# A minibinder against a COQ10 START domain protein

A phenylalanine in a loop of the target lay against two helices of a 64-residue minibinder, with a pair of arginines on a target helix close by. The target was the coenzyme Q-binding protein COQ10 START domain-containing protein from a Spirochaetaceae bacterium. All structures and binding outcomes described here were computed, not measured.

Target sequence: MRLVSTLLLTTLCGAFAWSVDYPLAVADGADFSALLQNPTEISFTVDTAPPASASTASIGDLHAVYPVSIDALRRVVTDYSSYPEFSPRVIRSYATRVSEEPLVWRQRLTLSFRVLFFGSDYDYYLEVVEPPLGPDRFAIYYRMDESLDGRLSDVAGSWFLQAVEIDGEEHTYVRYFNSIYFAQDQFGLRMALRNLGARDLKMAMDAFYQEAERRMRE

Starting binder sequence: MTLKELKEKMEKIVEELKKGKLTKREFEIKMAQLEDEFEKNATDEEIKEMDKLVLDLVNKYLKK

Backbone model:
């Protein structure tokens, strides 16, 4: 289920129709107590023979449980203009609403992915959709609609949040899926992705949780 | 290509950069091409060894 489901969703998004077939569920075998202690990798792969338009791909699927309400966390996830204040690799982020029903945003994003003096800034637009889900769940899905610097050939991913109760208190399960297709090979890029990529995604998830916690104290 | 051959070729390209025979862009392209060539037929263990080699070369390059 883990890797196959991730690849299917990535493949379906590759040509560009919006799809509602996302990982919208708690991952099979999730242990909420273990996840509360540490986020964990469901899968993280580096594809060295991606589709012809890309030189390499990074595909991650990670999950965690955080001791915050789903409302507190979803407010951070959807606060696009504030991302640079708490997410260390984001240097620019803002979004303009494109549609109210369904709720769709166009998000400008500039990421700095640099390891040991390798890497670049990546500047692109995402189309971001909030699908309708049942009570106590929230998700966004995103897909790149334009790369401003030509360094990415595709980006697709999602956040899935589900309220869970642990010892009588609301917690939030988070499943974060992210795929990036790089248009050009760079010396050291695959080494950095293989050795640091999953850790970077885990740190990004934690940063969103820490911001939610910080806002609750205000 | 063997890991020994990869190391020798990468070290030669590093020396060319240090002698001013390559621009930074040319160096990056040549090194990336070697990574691609090695990875085509490399085992998972050989890729781990290549990653260690690349990190070591980066550290030597940064000190210069």
């Amino acid at each position: 289920m883990r890797l196959v489901s991730t690849l299917l969703l990535t493949t379906l998004c590759g040509a560009f129709a919006w799809s509602v077939d996302y990982p919208l569920a708690v991952a099979d075998g999730a242990d909420f107590s273990a996840l509360l202690q540490n986020p964990t990798e469901i899968s993280f792969t580096v594809d060295t023979a991606p589709p012809a338009s890309a030189s390499t791909a990074s595909i991650g699927d990670l999950h965690a449980v955080y001791p915050v309400s789903i409302d507190a966390l979803r407010r951070v996830v959807t606060d696009y203009s504030s991302y640079p204040e708490f997410s260390p690799r984001v240097i620019r982020s803002y979004a303009t609403r494109v549609s109210e029903e369904p709720l769709v945003w166009r998000q400008r994003l500039t990421l700095s992915f640099r390891v040991l003096f390798f890497g670049s800034d990546y500047d692109y637009y995402l189309e971001v959709v909030e699908p309708p889900l049942g009570p106590d769940r929230f998700a966004i899905y995103y897909r790149m609609d334009e790369s401003l610097d030509g360094r990415l050939s595709d980006v697709a991913g999602s956040w899935f949040l589900q309220a869970v109760e642990i010892d009588g208190e609301e917690h939030t399960y988070v499943r974060y899926f992210n795929s990036i297709y790089f248009a050009q090979d760079q010396f050291g890029l695959r080494m950095a992705l293989r050795n640091l990529g999953a850790r970077d995604l885990k740190m990004a998830m934690d940063a969103f949780y820490q911001e939610a916690e910080r806002r609750m104290r205000e | 290509m063997t890991l020994k051959e990869l190391k020798e070729k990468m070290e030669k390209i590093v020396e060319e950069l240090k002698k001013g025979k390559l621009t930074k862009r040319e160096f990056e392209i040549k090194m990336a091409q070697l990574e691609d060539e090695f990875e085509k037929n490399a085992t998972d263990e050989e890729i781990k060894e290549m990653d260690k080699l690349v990190l070591d070369l980066v550290n030597k390059y940064l000190k210069k």

That phenylalanine, Phe187, initially touched the binder's Phe27, Met31 and Glu35 on helix 2, and Val54 and Val58 on helix 3. The target's Arg190 and Arg194 formed salt bridges with an acidic group of binder residues: Asp36, Glu39 and Asp51. Each variant was made from, and compared with, the parent sequence, meaning the best binder up to that point.

## The two helices facing the site

The mutation I47V shortened a helix 3 isoleucine that rested against the target's Arg194. The variant was predicted to associate about as readily as the parent sequence and was not kept. Valine still reached Arg194, so the extra carbon of isoleucine probably added little.

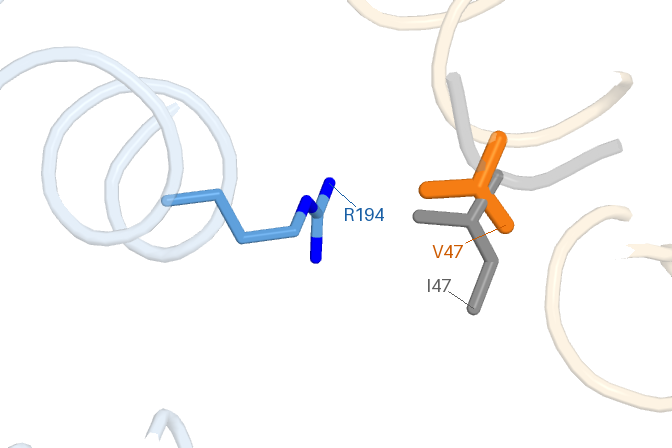
I47V beside the target's Arg194, with the old side chain in gray, the new one in orange and the target in blue. Here and below, any dashes link polar atoms that lie close in one sampled model; the text goes by what most predictions agree on, which may be fewer bonds.

E35I and D36W replaced two acids on helix 2. Glu35 had touched the target's Phe187 and hydrogen-bonded to the Gly188 backbone, while Asp36 had paired with the target's Arg190, close to the like-charged Asp185. Modelled binding was far looser, and the pair was dropped. No reliable bound arrangement emerged. Exchanging polar partners for hydrophobic bulk may have been responsible, though this variant could not separate the two mutations.

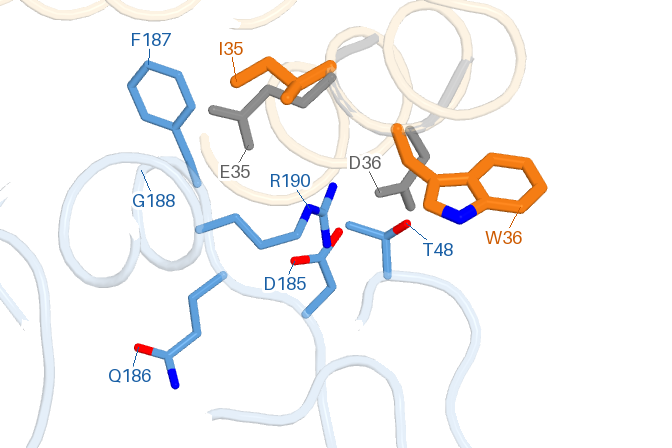
E35I and D36W laid onto the parent's pose, near the target's Asp185, Phe187, Gly188 and Arg190.

A32L came together with L57I. Ala32 on helix 2 had only grazed the target's Asp185, Gln186 and Phe187, and Leu57 on helix 3 had made no lasting contact. In the prediction, the pair strongly favored binding, and it became the parent sequence. Leu32 settled against all three loop residues, while Ile57 just brushed Phe187. The binder's Val54 also reached the target's Met191, Asp36 no longer lay close to Asp185, and Glu35 lost its backbone hydrogen bond. Better filling of the space beside the loop was a plausible cause, although neither mutation was tested alone.

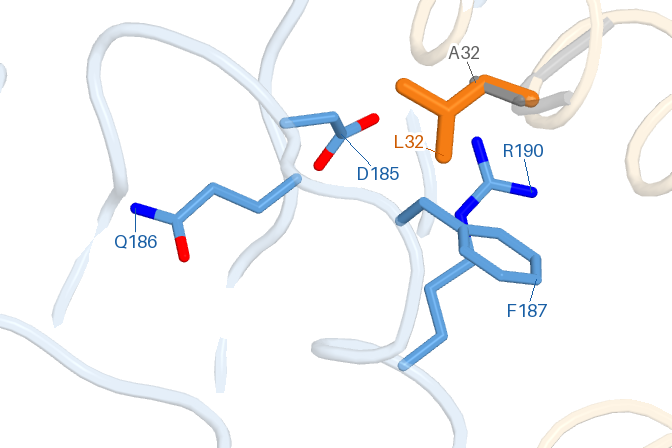
A32L, with the old binder laid onto the new pose, beside the target's Asp185, Gln186, Phe187 and Arg190.

## Around Phe187 and Arg194

E28H altered a helix 2 glutamate that lay against the target's Phe187 and hydrogen-bonded to its backbone. With this mutation, the binder was expected to bind about as tightly, so Glu28 stayed. Histidine kept both interactions and added contact with Gln186, and the binder's Met10 reached Phe187. The negative charge appeared dispensable here.

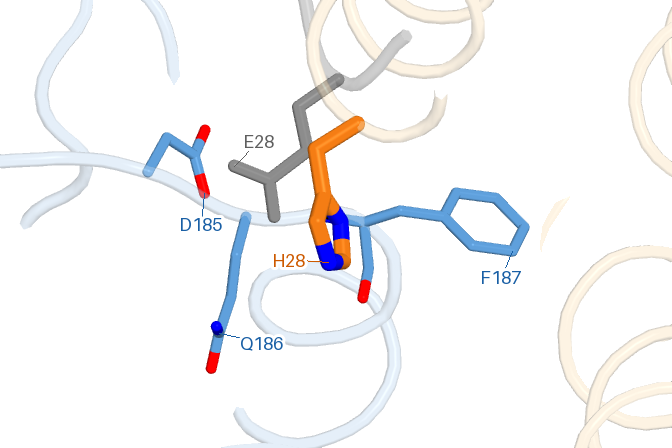
E28H beside the target's Asp185, Gln186 and Phe187.

M50K changed a helix 3 methionine that only skimmed the target's Arg194. The variant showed a large loss in predicted affinity and was set aside. Lys50 placed a positive charge near that arginine, and the binder shifted. Although its Lys24 gained contact with Phe187, Met31 left that ring and Leu32 left Asp185 and Gln186. The binder's Arg25 and Glu28 also ended up near target residues of their own charge. Repulsion at position 50 may thus have unsettled the wider interface.

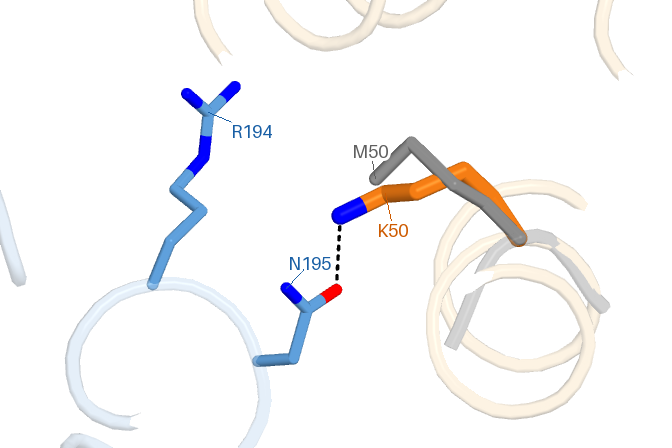
M50K, with the old binder laid onto the new pose, near the target's Arg194 and Asn195.

L62Q replaced a leucine near the end of helix 3 that lightly touched the target's Phe187. In silico it looked like a wash, and the parent sequence stood. Glutamine made similarly faint contact with the target's Phe118, suggesting that this position contributed little.

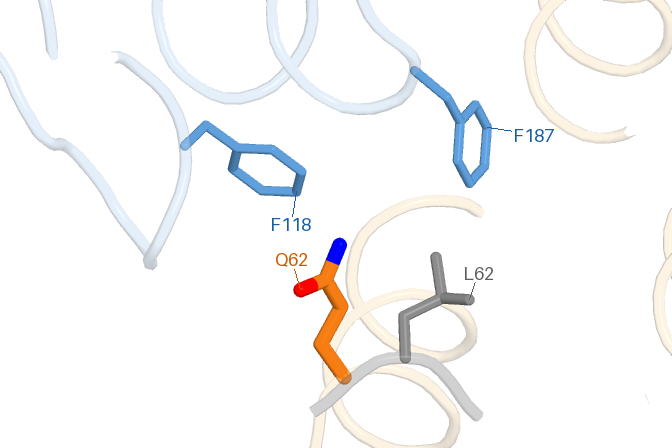
L62Q near the target's Phe118 and Phe187.

## The polar surface from Asp185 to the arginines

L32H and E35Q changed two helix 2 residues: Leu32, which covered the target's Asp185, Gln186 and Phe187, and Glu35, which in this parent leaned on Arg190. The variant was predicted to associate less readily and was not retained. His32 touched Asp185 and hydrogen-bonded to it and to Arg190, but gave up Gln186 and Phe187, while Gln35 met Phe187. Polar groups must shed water to pair, and the new bonds may not have repaid that cost. E35Q could also have contributed.

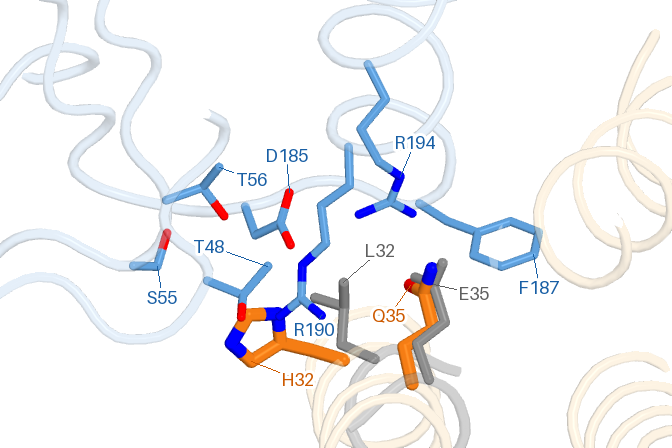
L32H and E35Q among the target's Asp185, Phe187 and Arg190.

D36N removed the charge from the binder aspartate that formed a salt bridge with the target's Arg190. Computed binding was on par with the parent sequence, which was retained. Asparagine hydrogen-bonded to Arg190; elsewhere, the binder's Glu35 regained its bond to Gly188 and Phe27 lost touch with Phe187. A small, neutral hydrogen-bonding partner seemed sufficient at position 36.

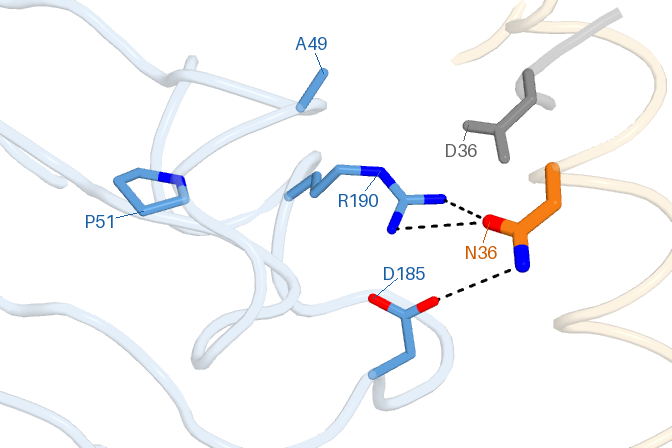
D36N beside the target's Asp185 and Arg190.

R25K exchanged a helix 2 arginine that contacted the target's Gln184 and hydrogen-bonded to the Asp185 backbone. The mutation had a neutral influence on predicted binding and was not carried forward. Lysine found no consistent partner, which implied that the arginine's contacts had been worth little.

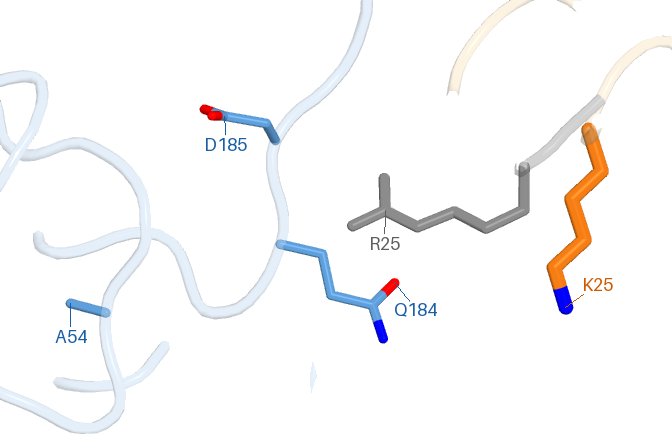
R25K near the target's Ala54, Gln184 and Asp185.

L32F put an aromatic ring in place of the leucine lying on the target's Asp185, Gln186 and Phe187. The binder was expected to bind more tightly, and this variant became the parent sequence. Phe32 lay against Asp185, Gln186 and Arg190. The binder's Glu28 also gained contact with Gln186, and Glu35 recovered its hydrogen bond to Gly188. A broad, flat ring probably covered this surface better, since even charged and polar residues offer methylene groups and planar faces for packing.

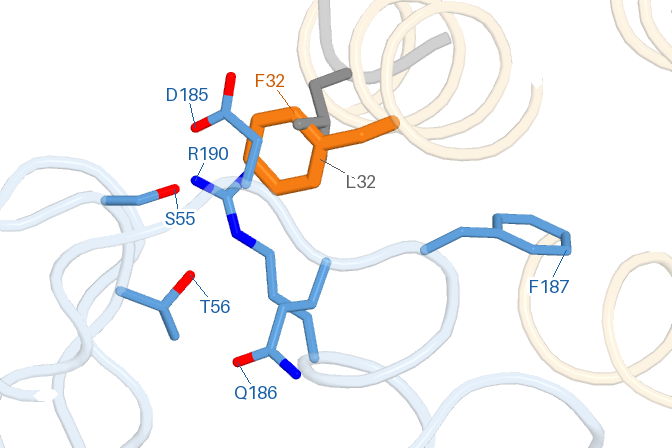
L32F among the target's Asp185, Gln186, Phe187 and Arg190.

E39W replaced the helix 2 glutamate that bridged the target's Arg190 and Arg194. Computed affinity fell sharply, so Glu39 remained. Tryptophan touched both arginines and the target's Asp47, but this packing apparently could not substitute for a negative charge between two positive ones.

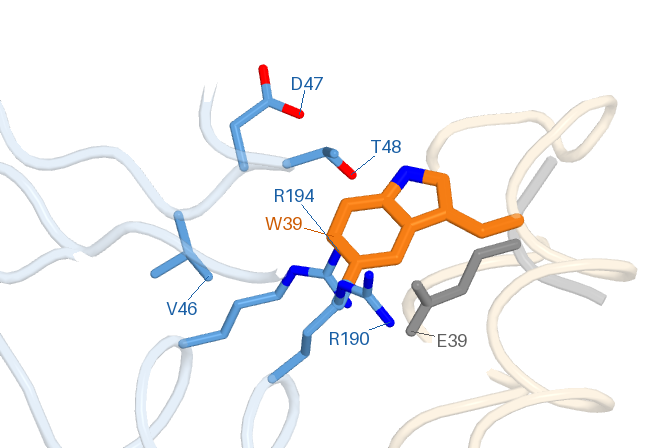
E39W beside the target's Asp47, Arg190 and Arg194.

F32A and D36E shortened the side chain that covered the target's Asp185, Gln186 and Arg190, and lengthened the acid paired with Arg190. In the model this was a major downgrade, and neither mutation was kept. Ala32 still touched Asp185 and Gln186 but not Arg190, while Glu36 lacked the salt bridge and sat near the negative Asp185. The binder's Arg25 and Glu28 also lost their hydrogen bonds to the loop backbone. Reduced packing and a misplaced charge may both have mattered.

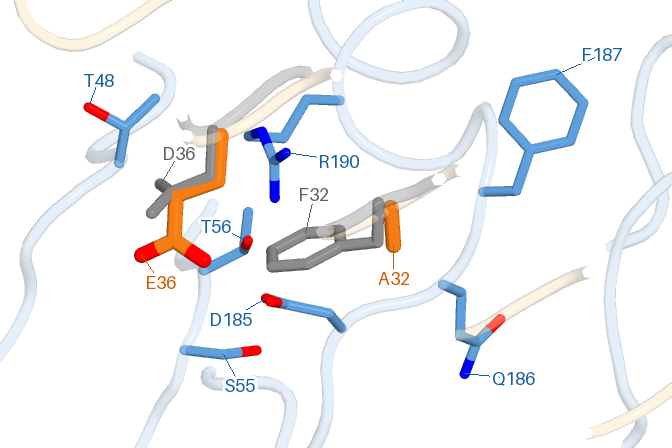
F32A and D36E near the target's Asp185, Gln186 and Arg190.

## The target's phenylalanines and their surroundings

M31V substituted a helix 2 methionine that rested on the target's Phe187. The variant was predicted to associate far less readily and was discarded. It could not be placed on the target with confidence. Valine is short, branched near the backbone and less suited to helices, so it may have failed to support the ring as flexible methionine had.

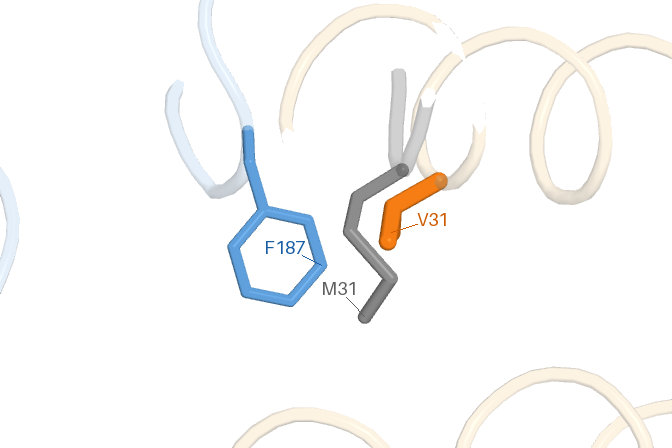
M31V beside the target's Phe187.

F32Y was combined with V58A. Phe32 had lain against the target's Asp185, Gln186 and Arg190, and Val58 on helix 3 had grazed Phe117 and Phe187. Binding was modelled as looser, leaving the parent sequence unchanged. Tyr32 kept the ring's contacts and added a hydrogen bond to Arg190, while Ala58 met the target's Phe117 and Phe118. These contacts did not explain the decline, and either mutation could have caused it.

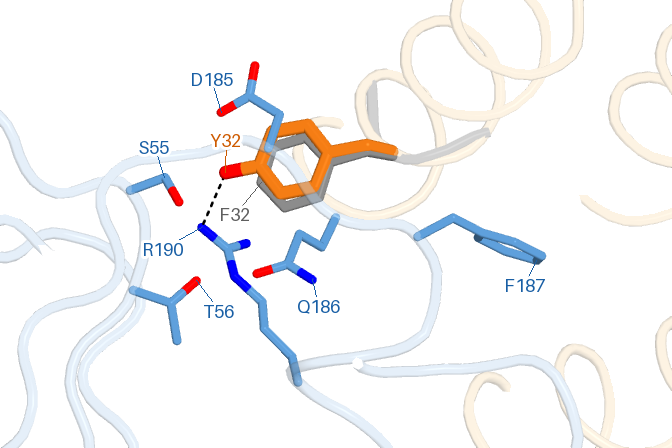
F32Y among the target's Asp185, Gln186, Phe187 and Arg190.

E39I and V54I altered the glutamate paired with both target arginines and a helix 3 valine adjoining the target's Phe187. Together they strongly disfavored predicted binding and were dropped. Ile39 only brushed the target's Thr48 and Arg194, whereas Ile54 touched Phe187 and Met191. The binder's Phe32 lost Arg190, and Glu28 lost Gln186 and its backbone hydrogen bond. The missing salt bridges were the likelier cause, in keeping with E39W, though V54I was not tested separately.

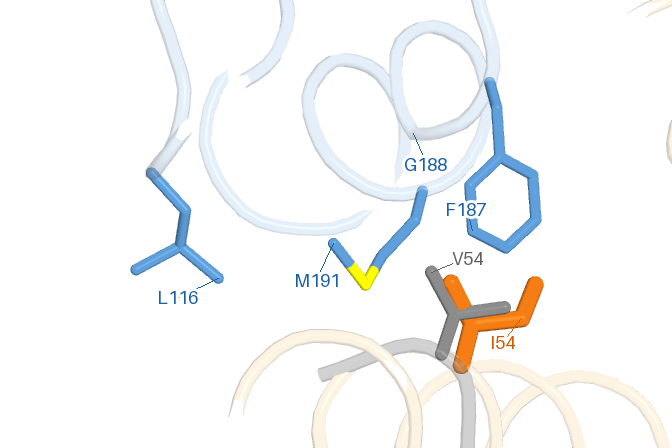
V54I near the target's Leu116, Phe187, Gly188 and Met191.

D36W, now on its own, replaced the aspartate paired with the target's Arg190. The binder was expected to bind much less tightly, and Asp36 was kept. No dependable complex was obtained. Because asparagine had been tolerated, tryptophan's bulk or its lack of a hydrogen-bond acceptor was a better explanation than lost charge alone.

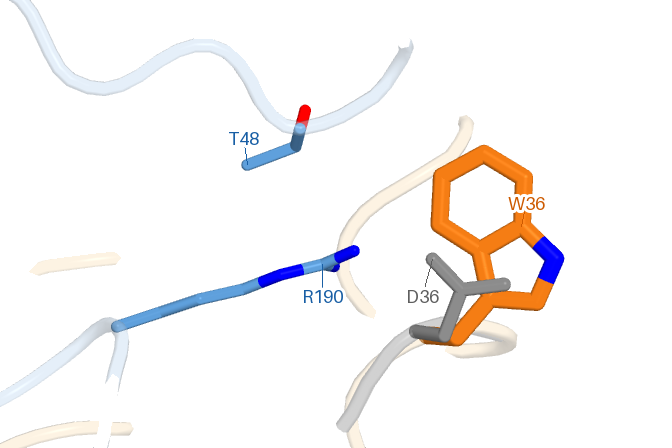
D36W laid onto the parent's pose, near the target's Thr48 and Arg190.

F27L changed a helix 2 phenylalanine in contact with the target's Phe187. The result was a loss in predicted affinity, and the mutation was not adopted. Leu27 touched the target's Phe118 instead, as did the binder's Leu62. The larger aromatic side chain probably enclosed Phe187 better.

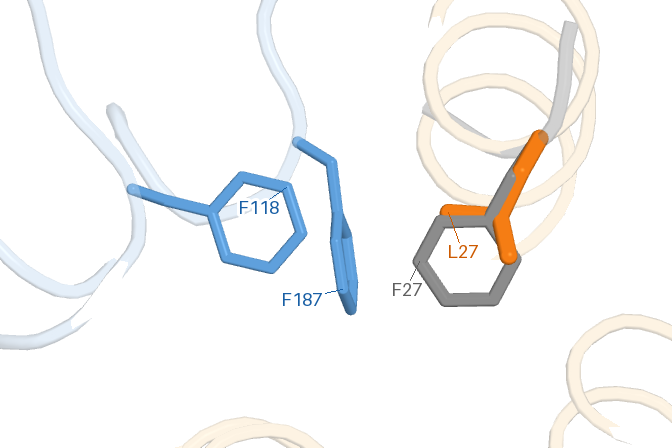
F27L beside the target's Phe118 and Phe187.

K24P replaced a lysine early in helix 2 that had no persistent target contact. Computationally it made no real difference, so the parent sequence stood. Proline likewise stayed clear of the target, and was perhaps tolerated because the first turn of a helix does not need its missing amide hydrogen.

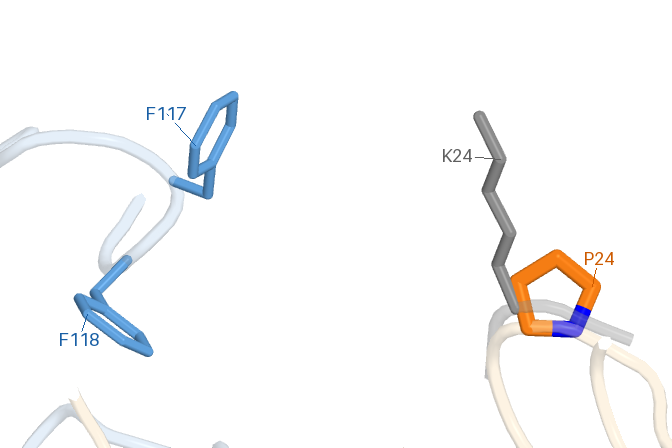
K24P with the target's Phe117 and Phe118.

## The interface as a whole

The best design carried A32F, reached by way of leucine, and L57I. It was predicted to bind far better than the starting binder, with a confidently modelled interface.

Final binder sequence: MTLKELKEKMEKIVEELKKGKLTKREFEIKMFQLEDEFEKNATDEEIKEMDKLVLDIVNKYLKK

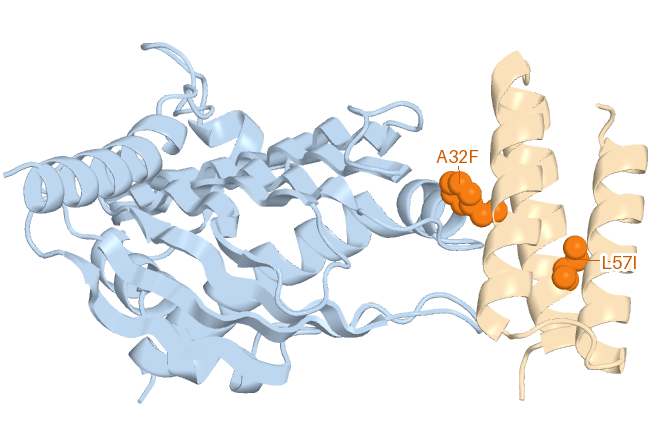
The final complex, with the target in pale blue, the binder in pale orange and the side chains changed by A32F and L57I as orange spheres.

The predictions favored a binder that surrounded the target's Phe187 with hydrophobic side chains: an aromatic ring at position 27 and a long, flexible methionine at 31, with Val54 alongside. Glu28 and Glu35 hydrogen-bonded to the loop backbone, and histidine served equally at 28. Position 32 did best with a large nonpolar side chain, especially phenylalanine, against the target's Asp185, Gln186 and Arg190.

Opposite the arginines, the predictions favored glutamate at binder position 39 and a small hydrogen-bond acceptor, aspartate or asparagine, at 36. The binder's Asp51 engaged Met191, Arg194 and Asn195 but was never varied. Positions 24, 25, 47 and 62 tolerated the mutations tried. The changes to avoid, by these predictions, were bulk at 36, a hydrophobic residue at 39, smaller side chains at 27 or 31, and a positive charge at 50 beside the target's Arg194.